User: The target is a bacterial integron gene cassette protein, or possibly one domain of it. The site combines a helical face with neighbouring strands and the end of the chain, and the binder is a nanobody.

Target sequence: MRNLYTKSLEADIRQACNAAGASEPERNRDGILETTLADGETTVVIVPDEALRLVFKQDGKVTGTAALTGHMASPVMIALLLENANI

Starting nanobody: QVQLQESGGGLVQAGGSLRLSCAASGRIDSNFVMGWFRQAPGKEREFVAAVRLSSGKTYYADSVKGRFTISRDNAKNTVFLQMNSLKPEDTAVYYCAGIQRGPPGSGFPIIFYWGKGTQVTVSS

In silico complex, binder last:
Amino acid sequence: MRNLYTKSLEADIRQACNAAGASEPERNRDGILETTLADGETTVVIVPDEALRLVFKQDGKVTGTAALTGHMASPVMIALLLENANI
Amino acid sequence: QVQLQESGGGLVQAGGSLRLSCAASGRIDSNFVMGWFRQAPGKEREFVAAVRLSSGKTYYADSVKGRFTISRDNAKNTVFLQMNSLKPEDTAVYYCAGIQRGPPGSGFPIIFYWGKGTQVTVSS
């Protein structure tokens, strides 16, 4: 079975979402975690690609992306980015 | 644009202390986050500490909690990193960083600004 997230990465993502006031992340049909920011309008798709890629969406349209590589993909950095995008 | 200027690096013996400063100039928004990353030879740049200028909320990497303290002087758009109980593994180039929301509709939700770096060397 394909493992899209390590246990530690998934825990870090869930911790970051909680710290940022985003919804508890849920897996979509492709097994990729999605969360909704505190504004209730922005959905973030958290893709474990070559980097940890955050895809921001409003009304189903991509409004931006950000990528975290290496040690920048920590729970603190993820939370900080989610908070900074939450206007 | 935003420009960042670091100061305060140097050579210190293990167990010692240093204080880094970083001043921001240019147009910053109310949600600007200032902080520090570091890069040791042969390693990736890693997060150290940050503070959101509006709220004063601080963030620390686990490896520095209890030893490093970040603080701010909003009148001067300046942040400080007080580094205590320094270890040889803290040796790195320390980069001031600024994190700002990109313009709406730009496709860049986050913009990073980087200083030129200041060397911190901790001898055993």
């Amino acid at each position: 079975m394909r493992n899209l997230y390590t246990k530690s990465l998934e825990a870090d993502i869930r911790q970051a979402c909680n710290a940022a006031g985003a919804s508890e992340p849920e897996r979509n049909r492709d097994g990729i975690l999605e969360t909704t920011l505190a504004d209730g309008e922005t959905t973030v798709v958290i893709v474990p690609d070559e980097a940890l890629r955050l895809v921001f969406k409003q009304d189903g349209k991509v409004t931006g992306t950000a990528a975290l590589t290496g040690h920048m993909a920590s729970p603190v950095m993820i939370a900080l980015l989610l908070e900074n995008a939450n206007i | 644009q935003v420009q960042l200027q670091e100061s305060g690096g140097g050579l210190v013996q293990a167990g010692g202390s240093l204080r880094l400063s970083c001043a921001a100039s240019g147009r910053i928004d109310s949600n600007f986050v200032m902080g520090w990353f570091r890069q040791a030879p042969g390693k990736e740049r890693e997060f150290v500490a940050a503070v959101r200028l509006s709220s004063g909320k601080t963030y620390y990497a686990d490896s520095v909690k209890g030893r490093f303290t970040i603080s701010r002087d909003n009148a001067k758009n300046t942040v400080f990193l007080q580094m205590n109980s320094l270890k040889p593994e803290d040796t790195a180039v320390y980069y001031c960083a600024g994190i700002q929301r990109g313009p709406p509709g730009s496709g860049f939700p986050i913009i990073f600004y980087w200083g030129k770096g200041t060397q911190v060397t901790v001898s055993s």

How should I read the results?

Reply: Every structure and outcome here is computed, and none is measured. Numbering runs sequentially along each chain, without an antibody scheme. Substitutions are always in the binder, and each design is made from the running best and compared with it.

User: What does A50P+Y59R+I110L do? In CDR2, A50 grazes target L80, while Y59 rests on V76, L80 and E83 and hydrogen-bonds to E83. In CDR3, I110 sits against target L81 and N84.

Reply: It is a far poorer predicted binder, with no reliable pose. Proline could distort the strand, and arginine gives up an aromatic ring, but the substitutions cannot be judged separately.

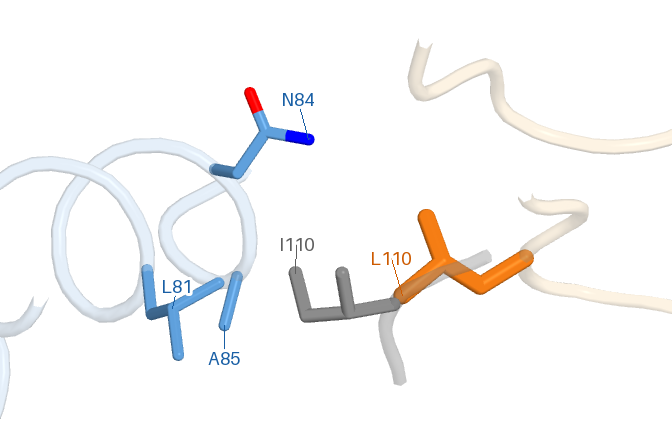
I110L near target L81, N84 and A85, with the variant overlaid on the earlier pose (old side chain gray, new orange, target residues blue). These views use one predicted model apiece and draw its polar contacts as dashes; the description keeps to bonds found in a majority of the models.

User: And R52L+Y59L? R52, also in CDR2, forms a salt bridge with target E83 and a hydrogen bond with N84.

Reply: Predicted affinity is about unchanged, so the starting design stays. The binder docks differently, with L59 on target Q15, A19, P75 and V76, and L52 brushing A19 and E83. These contacts may offset the lost polar bonds.

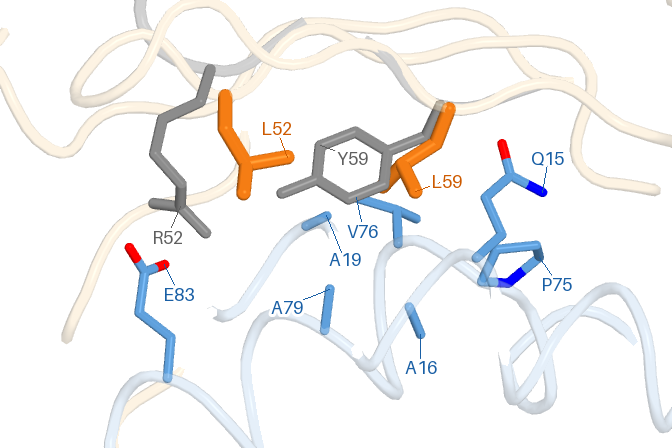
R52L+Y59L near target Q15, A19, P75, V76 and E83, with the old binder overlaid on the new pose.

User: What about Y59V+Q100R+R101W? Y59 lies on the target helix as before; in CDR3, Q100 skims target N84 and R101 leans on I87.

Reply: Predicted affinity decreases, and the pose is too uncertain to show which substitution is responsible.

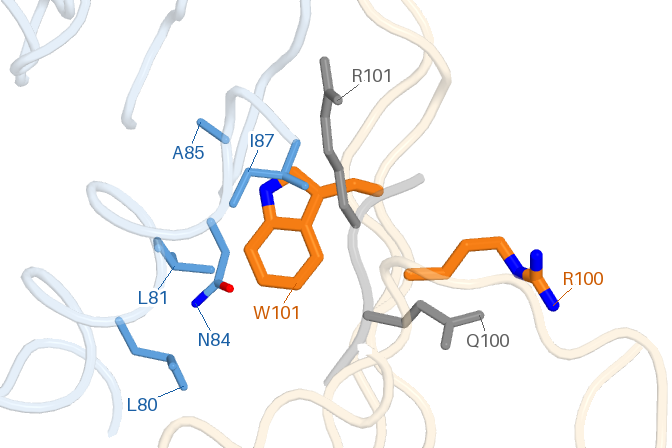
Q100R and R101W beside target L80, L81, N84, A85 and I87.

User: Suppose Q100R comes alone, replacing that faint contact with target N84.

Reply: There is no appreciable predicted change, and it is not kept. Arginine also only skims N84, suggesting this side chain contributes little.

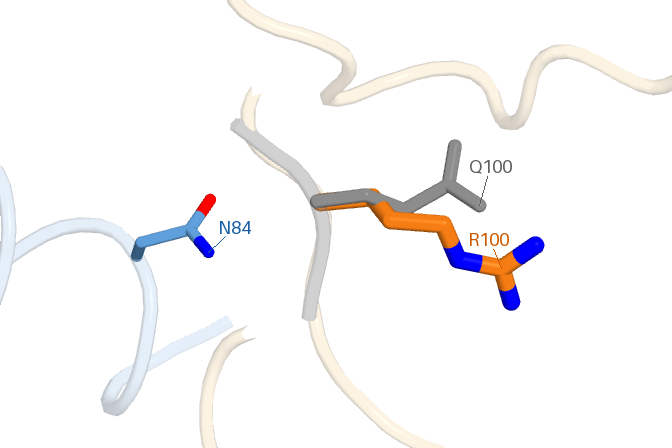
Q100R beside target N84.

User: And R101W alone, where arginine meets target I87?

Reply: This is a better predicted binder and becomes the running best. W101 reaches target F56, L81, N84 and I87, and its ring probably suits that largely nonpolar patch. Binder G107 and I110 gain backbone hydrogen bonds to target T63 and T65, while R52 trades its E83 and N84 bonds for one to the L80 backbone. Y59V now looks the likeliest cause of the earlier triple's loss.

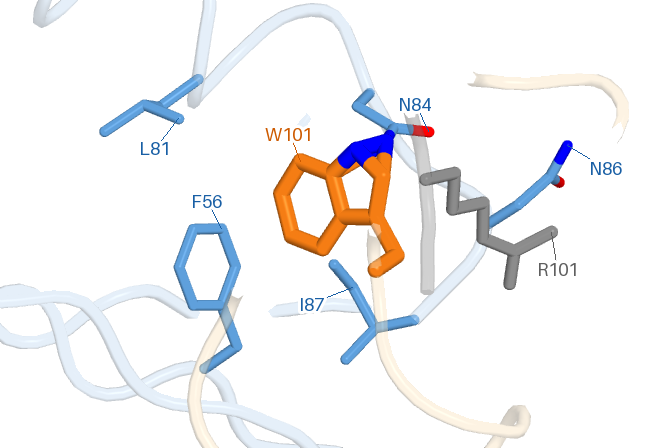
R101W among target F56, L81, N84, N86 and I87.

User: How does K57L fare? This CDR2 lysine forms a salt bridge with target E83.

Reply: It brings a predicted loss. Leucine hardly reaches E83 and cannot pair with its charge, which probably explains the drop.

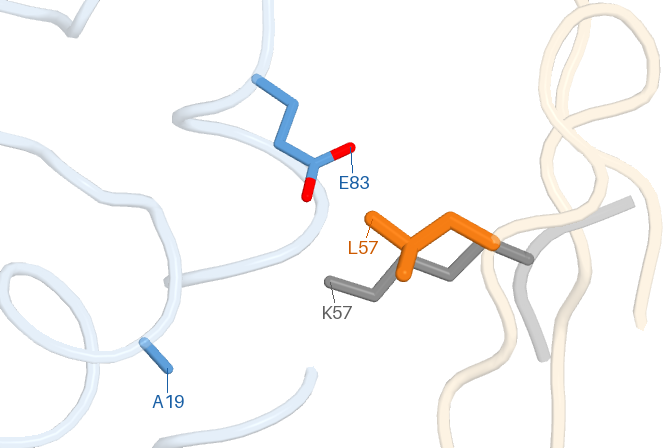
K57L near target A19 and E83.

User: What of R52E? R52 now bonds to the backbone of target L80 and rests on N84.

Reply: Predicted affinity decreases. E52 hydrogen-bonds to N84 but places a negative charge near target E83. Repulsion plausibly outweighs the packing gained elsewhere on target M77 and I87.

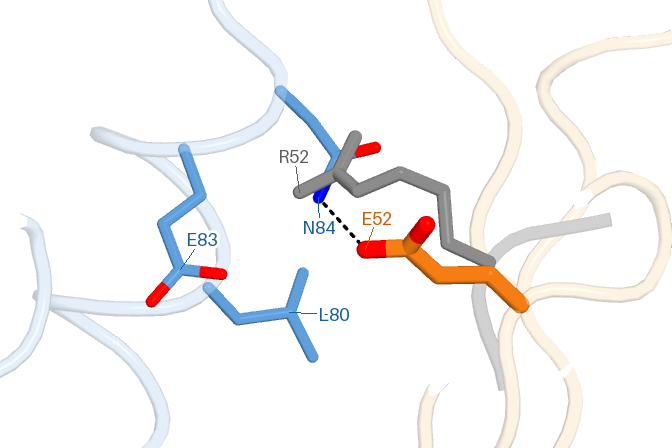
R52E beside target L80, E83 and N84.

User: Consider W101I+G105P. W101 covers target F56, L81, N84 and I87, and G105 in CDR3 shares a backbone hydrogen bond with I87.

Reply: The pair makes a poorer predicted binder. I101 retains only L81 and N84, P105 moves against target T63, and the backbone bonds to I87 and T65 disappear. Either the smaller side chain or the stiffer loop could be responsible.

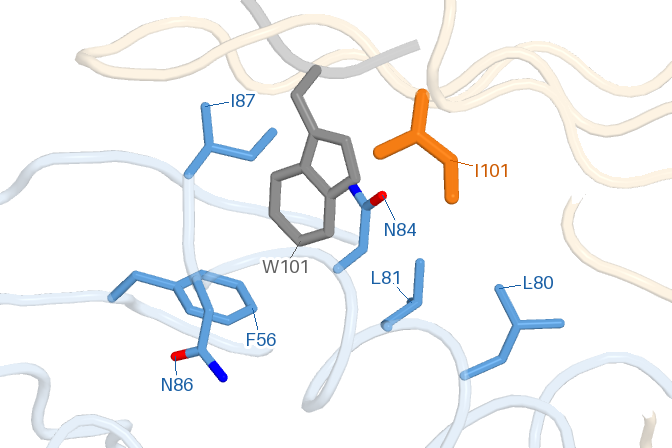
W101I with target F56, L81, N84 and I87.

User: How about W101K+F108W+P109E? W101 holds the same patch; further along CDR3, F108 grazes target G64 and T65, and P109 grazes T65.

Reply: A predicted gain makes this the running best. W108 packs against target F56, T63, G64, T65 and A85, and its backbone pairs with T63 and T65. K101 bonds to the I87 backbone, E109 remains peripheral, and R52 regains its bond to N84. The new tryptophan may take over covering F56, though no substitution is isolated.

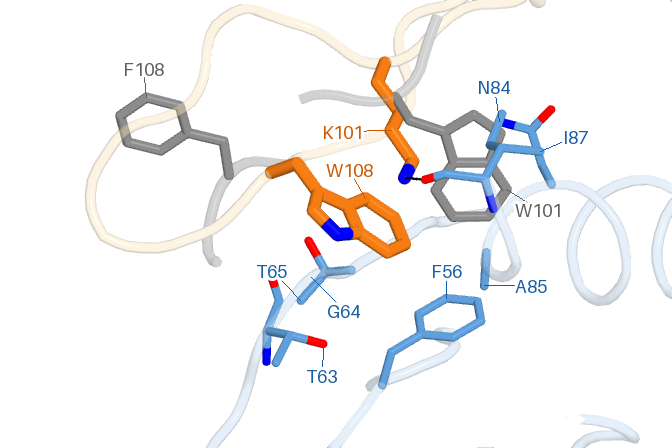
W101K and F108W with target F56, T63, G64, T65, A85 and I87.

User: What happens with Y59L by itself? The tyrosine lies on target V76 and L80 and bonds to E83.

Reply: The predicted loss is large, and no dependable pose emerges. This docking arrangement seems to need both ring and hydroxyl or at least one of them; the earlier design that tolerated L59 sat differently.

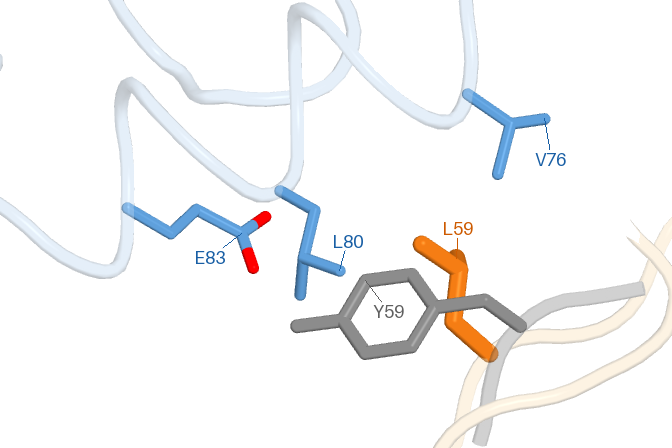
Y59L beside target V76, L80 and E83.

User: And I110K? I110 contacts target A66, L81 and N84, with a backbone bond to T65.

Reply: Predicted affinity decreases sharply. K110 keeps that bond but turns from L81 toward target F56 and I87, and binder W108 loses F56. A charged side chain probably fits this nonpolar space badly and may displace the tryptophan.

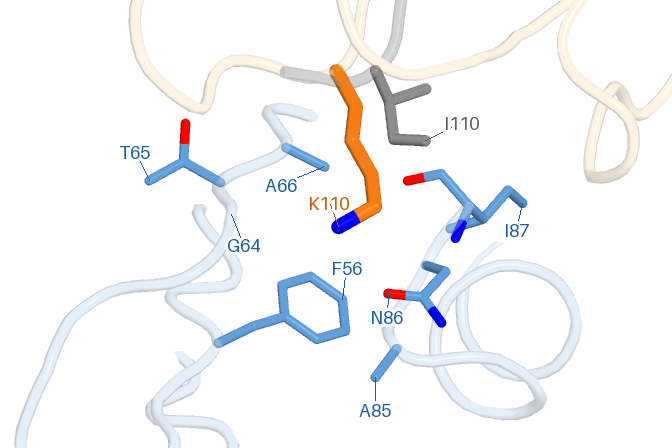
I110K with target F56, T65, A66 and I87.

User: What does W108T+I110G do? W108 runs along the target strand at T63 to T65, and I110 sits between A66 and L81.

Reply: Predicted affinity holds about level, and the running best stays. Both smaller residues nearly lose contact, while binder I99 picks up target M77 and K101 engages N84. Those additions may compensate, but the contacts do not fully explain the tolerance.

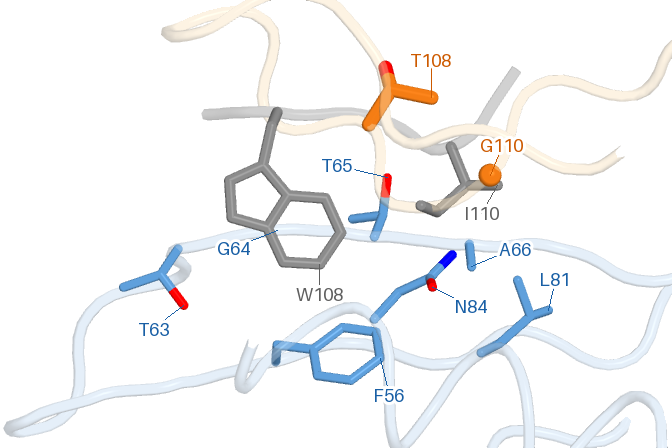
W108T+I110G near target F56, T63, T65, A66, L81 and N84.

User: What about V33T+I99W+I110Q? V33 in CDR1 rests on target L80, I99 in CDR3 brushes M77, L80 and L81, and I110 meets A66, L81 and N84.

Reply: It is a comparable predicted binder and is not adopted. W99 packs on M77 and L80, T33 eases off L80, and Q110 keeps A66, L81 and the T65 bond. Added and lost packing may cancel.

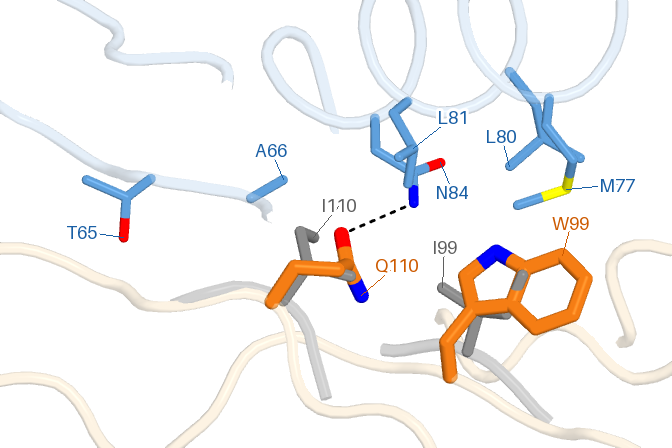
I99W and I110Q with target T65, A66, M77, L80, L81 and N84.

User: And I110F, at that same spot against target A66, L81 and N84?

Reply: Predicted affinity increases greatly, giving a new running best. F110 keeps those contacts and the T65 backbone bond, and adds target A85. Binder Y59 also gains a hydrogen bond to N84. The ring probably fills the space between strand and helix more fully than isoleucine.

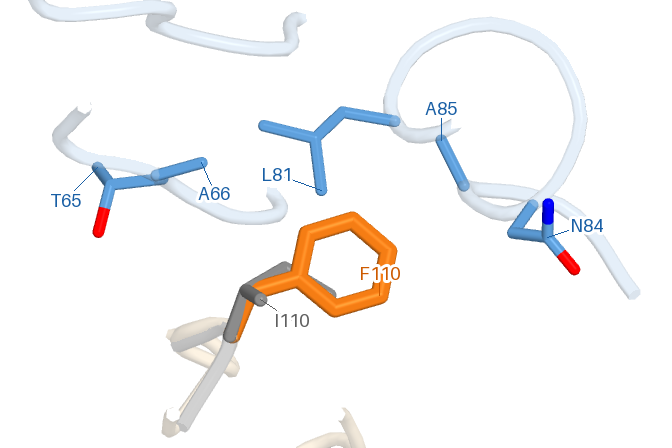
I110F among target T65, A66, L81, N84 and A85.

User: How does R52N+I99L+G102T compare? R52 bonds to target N84 and touches I87, I99 brushes M77, L80 and L81, and G102 in CDR3 has no lasting contact.

Reply: There is neither a clear predicted gain nor a loss, so it is set aside. N52 preserves the N84 bond, L99 settles on L81, and T102 stays clear of the target. A neutral polar residue appears sufficient at 52 here.

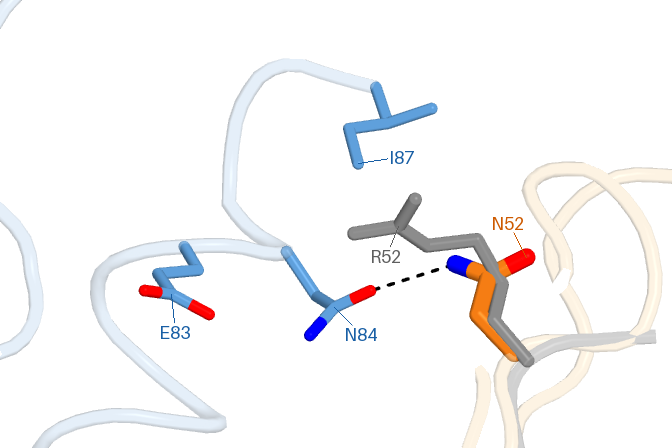
R52N near target E83, N84 and I87.

User: What if I99L comes alone, replacing those light contacts with target M77, L80 and L81?

Reply: Predicted affinity barely moves, and the running best is unchanged. Leucine packs on L81, but this swap between similar side chains seems to add little.

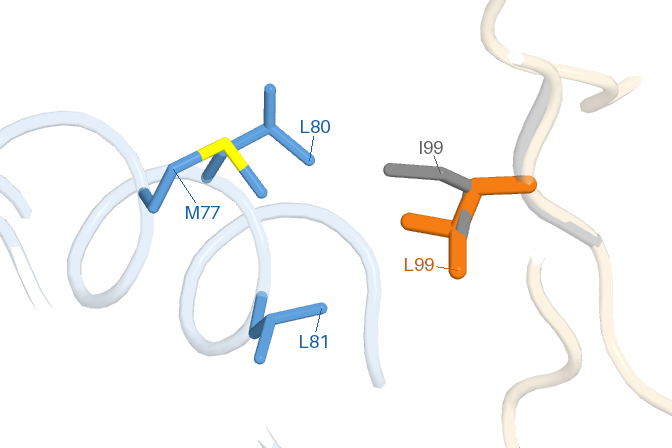
I99L beside target M77, L80 and L81.

User: And I99L+P104I? I99 has the same light contacts, and P104 in CDR3 makes no steady contact with the target.

Reply: This is a better predicted binder, and both substitutions are kept. L99 again meets target L81, while I104 has no steady partner. Since I99L alone is neutral, the gain points to P104I, at least alongside L99. The contacts do not explain it; removing proline may let the loop settle differently.

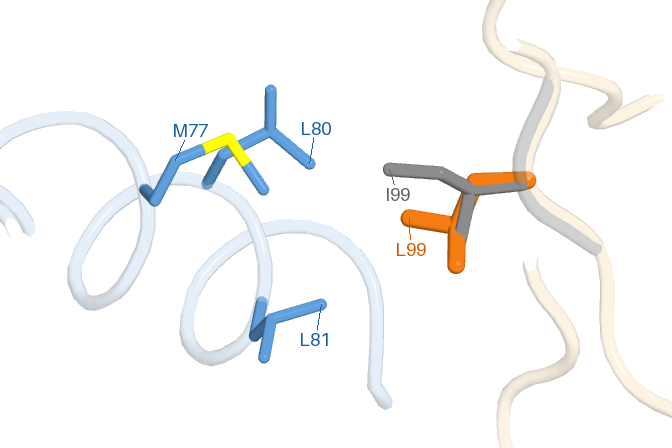
I99L with target M77, L80 and L81.

User: Which design is best overall?

Reply: That last one, carrying I99L+R101K+P104I+F108W+P109E+I110F relative to the start. It is a far better predicted binder, with a confidently modelled interface.

Final sequence: QVQLQESGGGLVQAGGSLRLSCAASGRIDSNFVMGWFRQAPGKEREFVAAVRLSSGKTYYADSVKGRFTISRDNAKNTVFLQMNSLKPEDTAVYYCAGLQKGPIGSGWEFIFYWGKGTQVTVSS

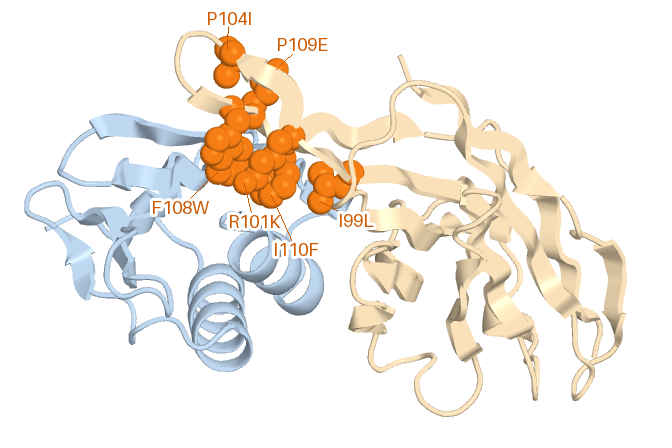
The final complex, target pale blue and binder pale orange, with side chains that differ from the start as orange spheres.

User: So what does this target want from a binder?

Reply: The predictions favor aromatic cover for its nonpolar surface. The clearest case is phenylalanine at binder 110, against target A66, L81 and A85. Tryptophan suits the patch around target F56, reaching it from 101 or 108, while the CDR3 backbone pairs with T63 and T65. Binder F37, F47 and F112 cover target M77 and its neighbours, though no substitution tests them.

Around target E83 and N84, the predictions favor tyrosine at binder 59, lysine at 57, and arginine or possibly asparagine at 52. They disfavor an acid at 52, lysine at 110, losing the salt bridge from 57, and replacing Y59 with a smaller aliphatic residue in this pose.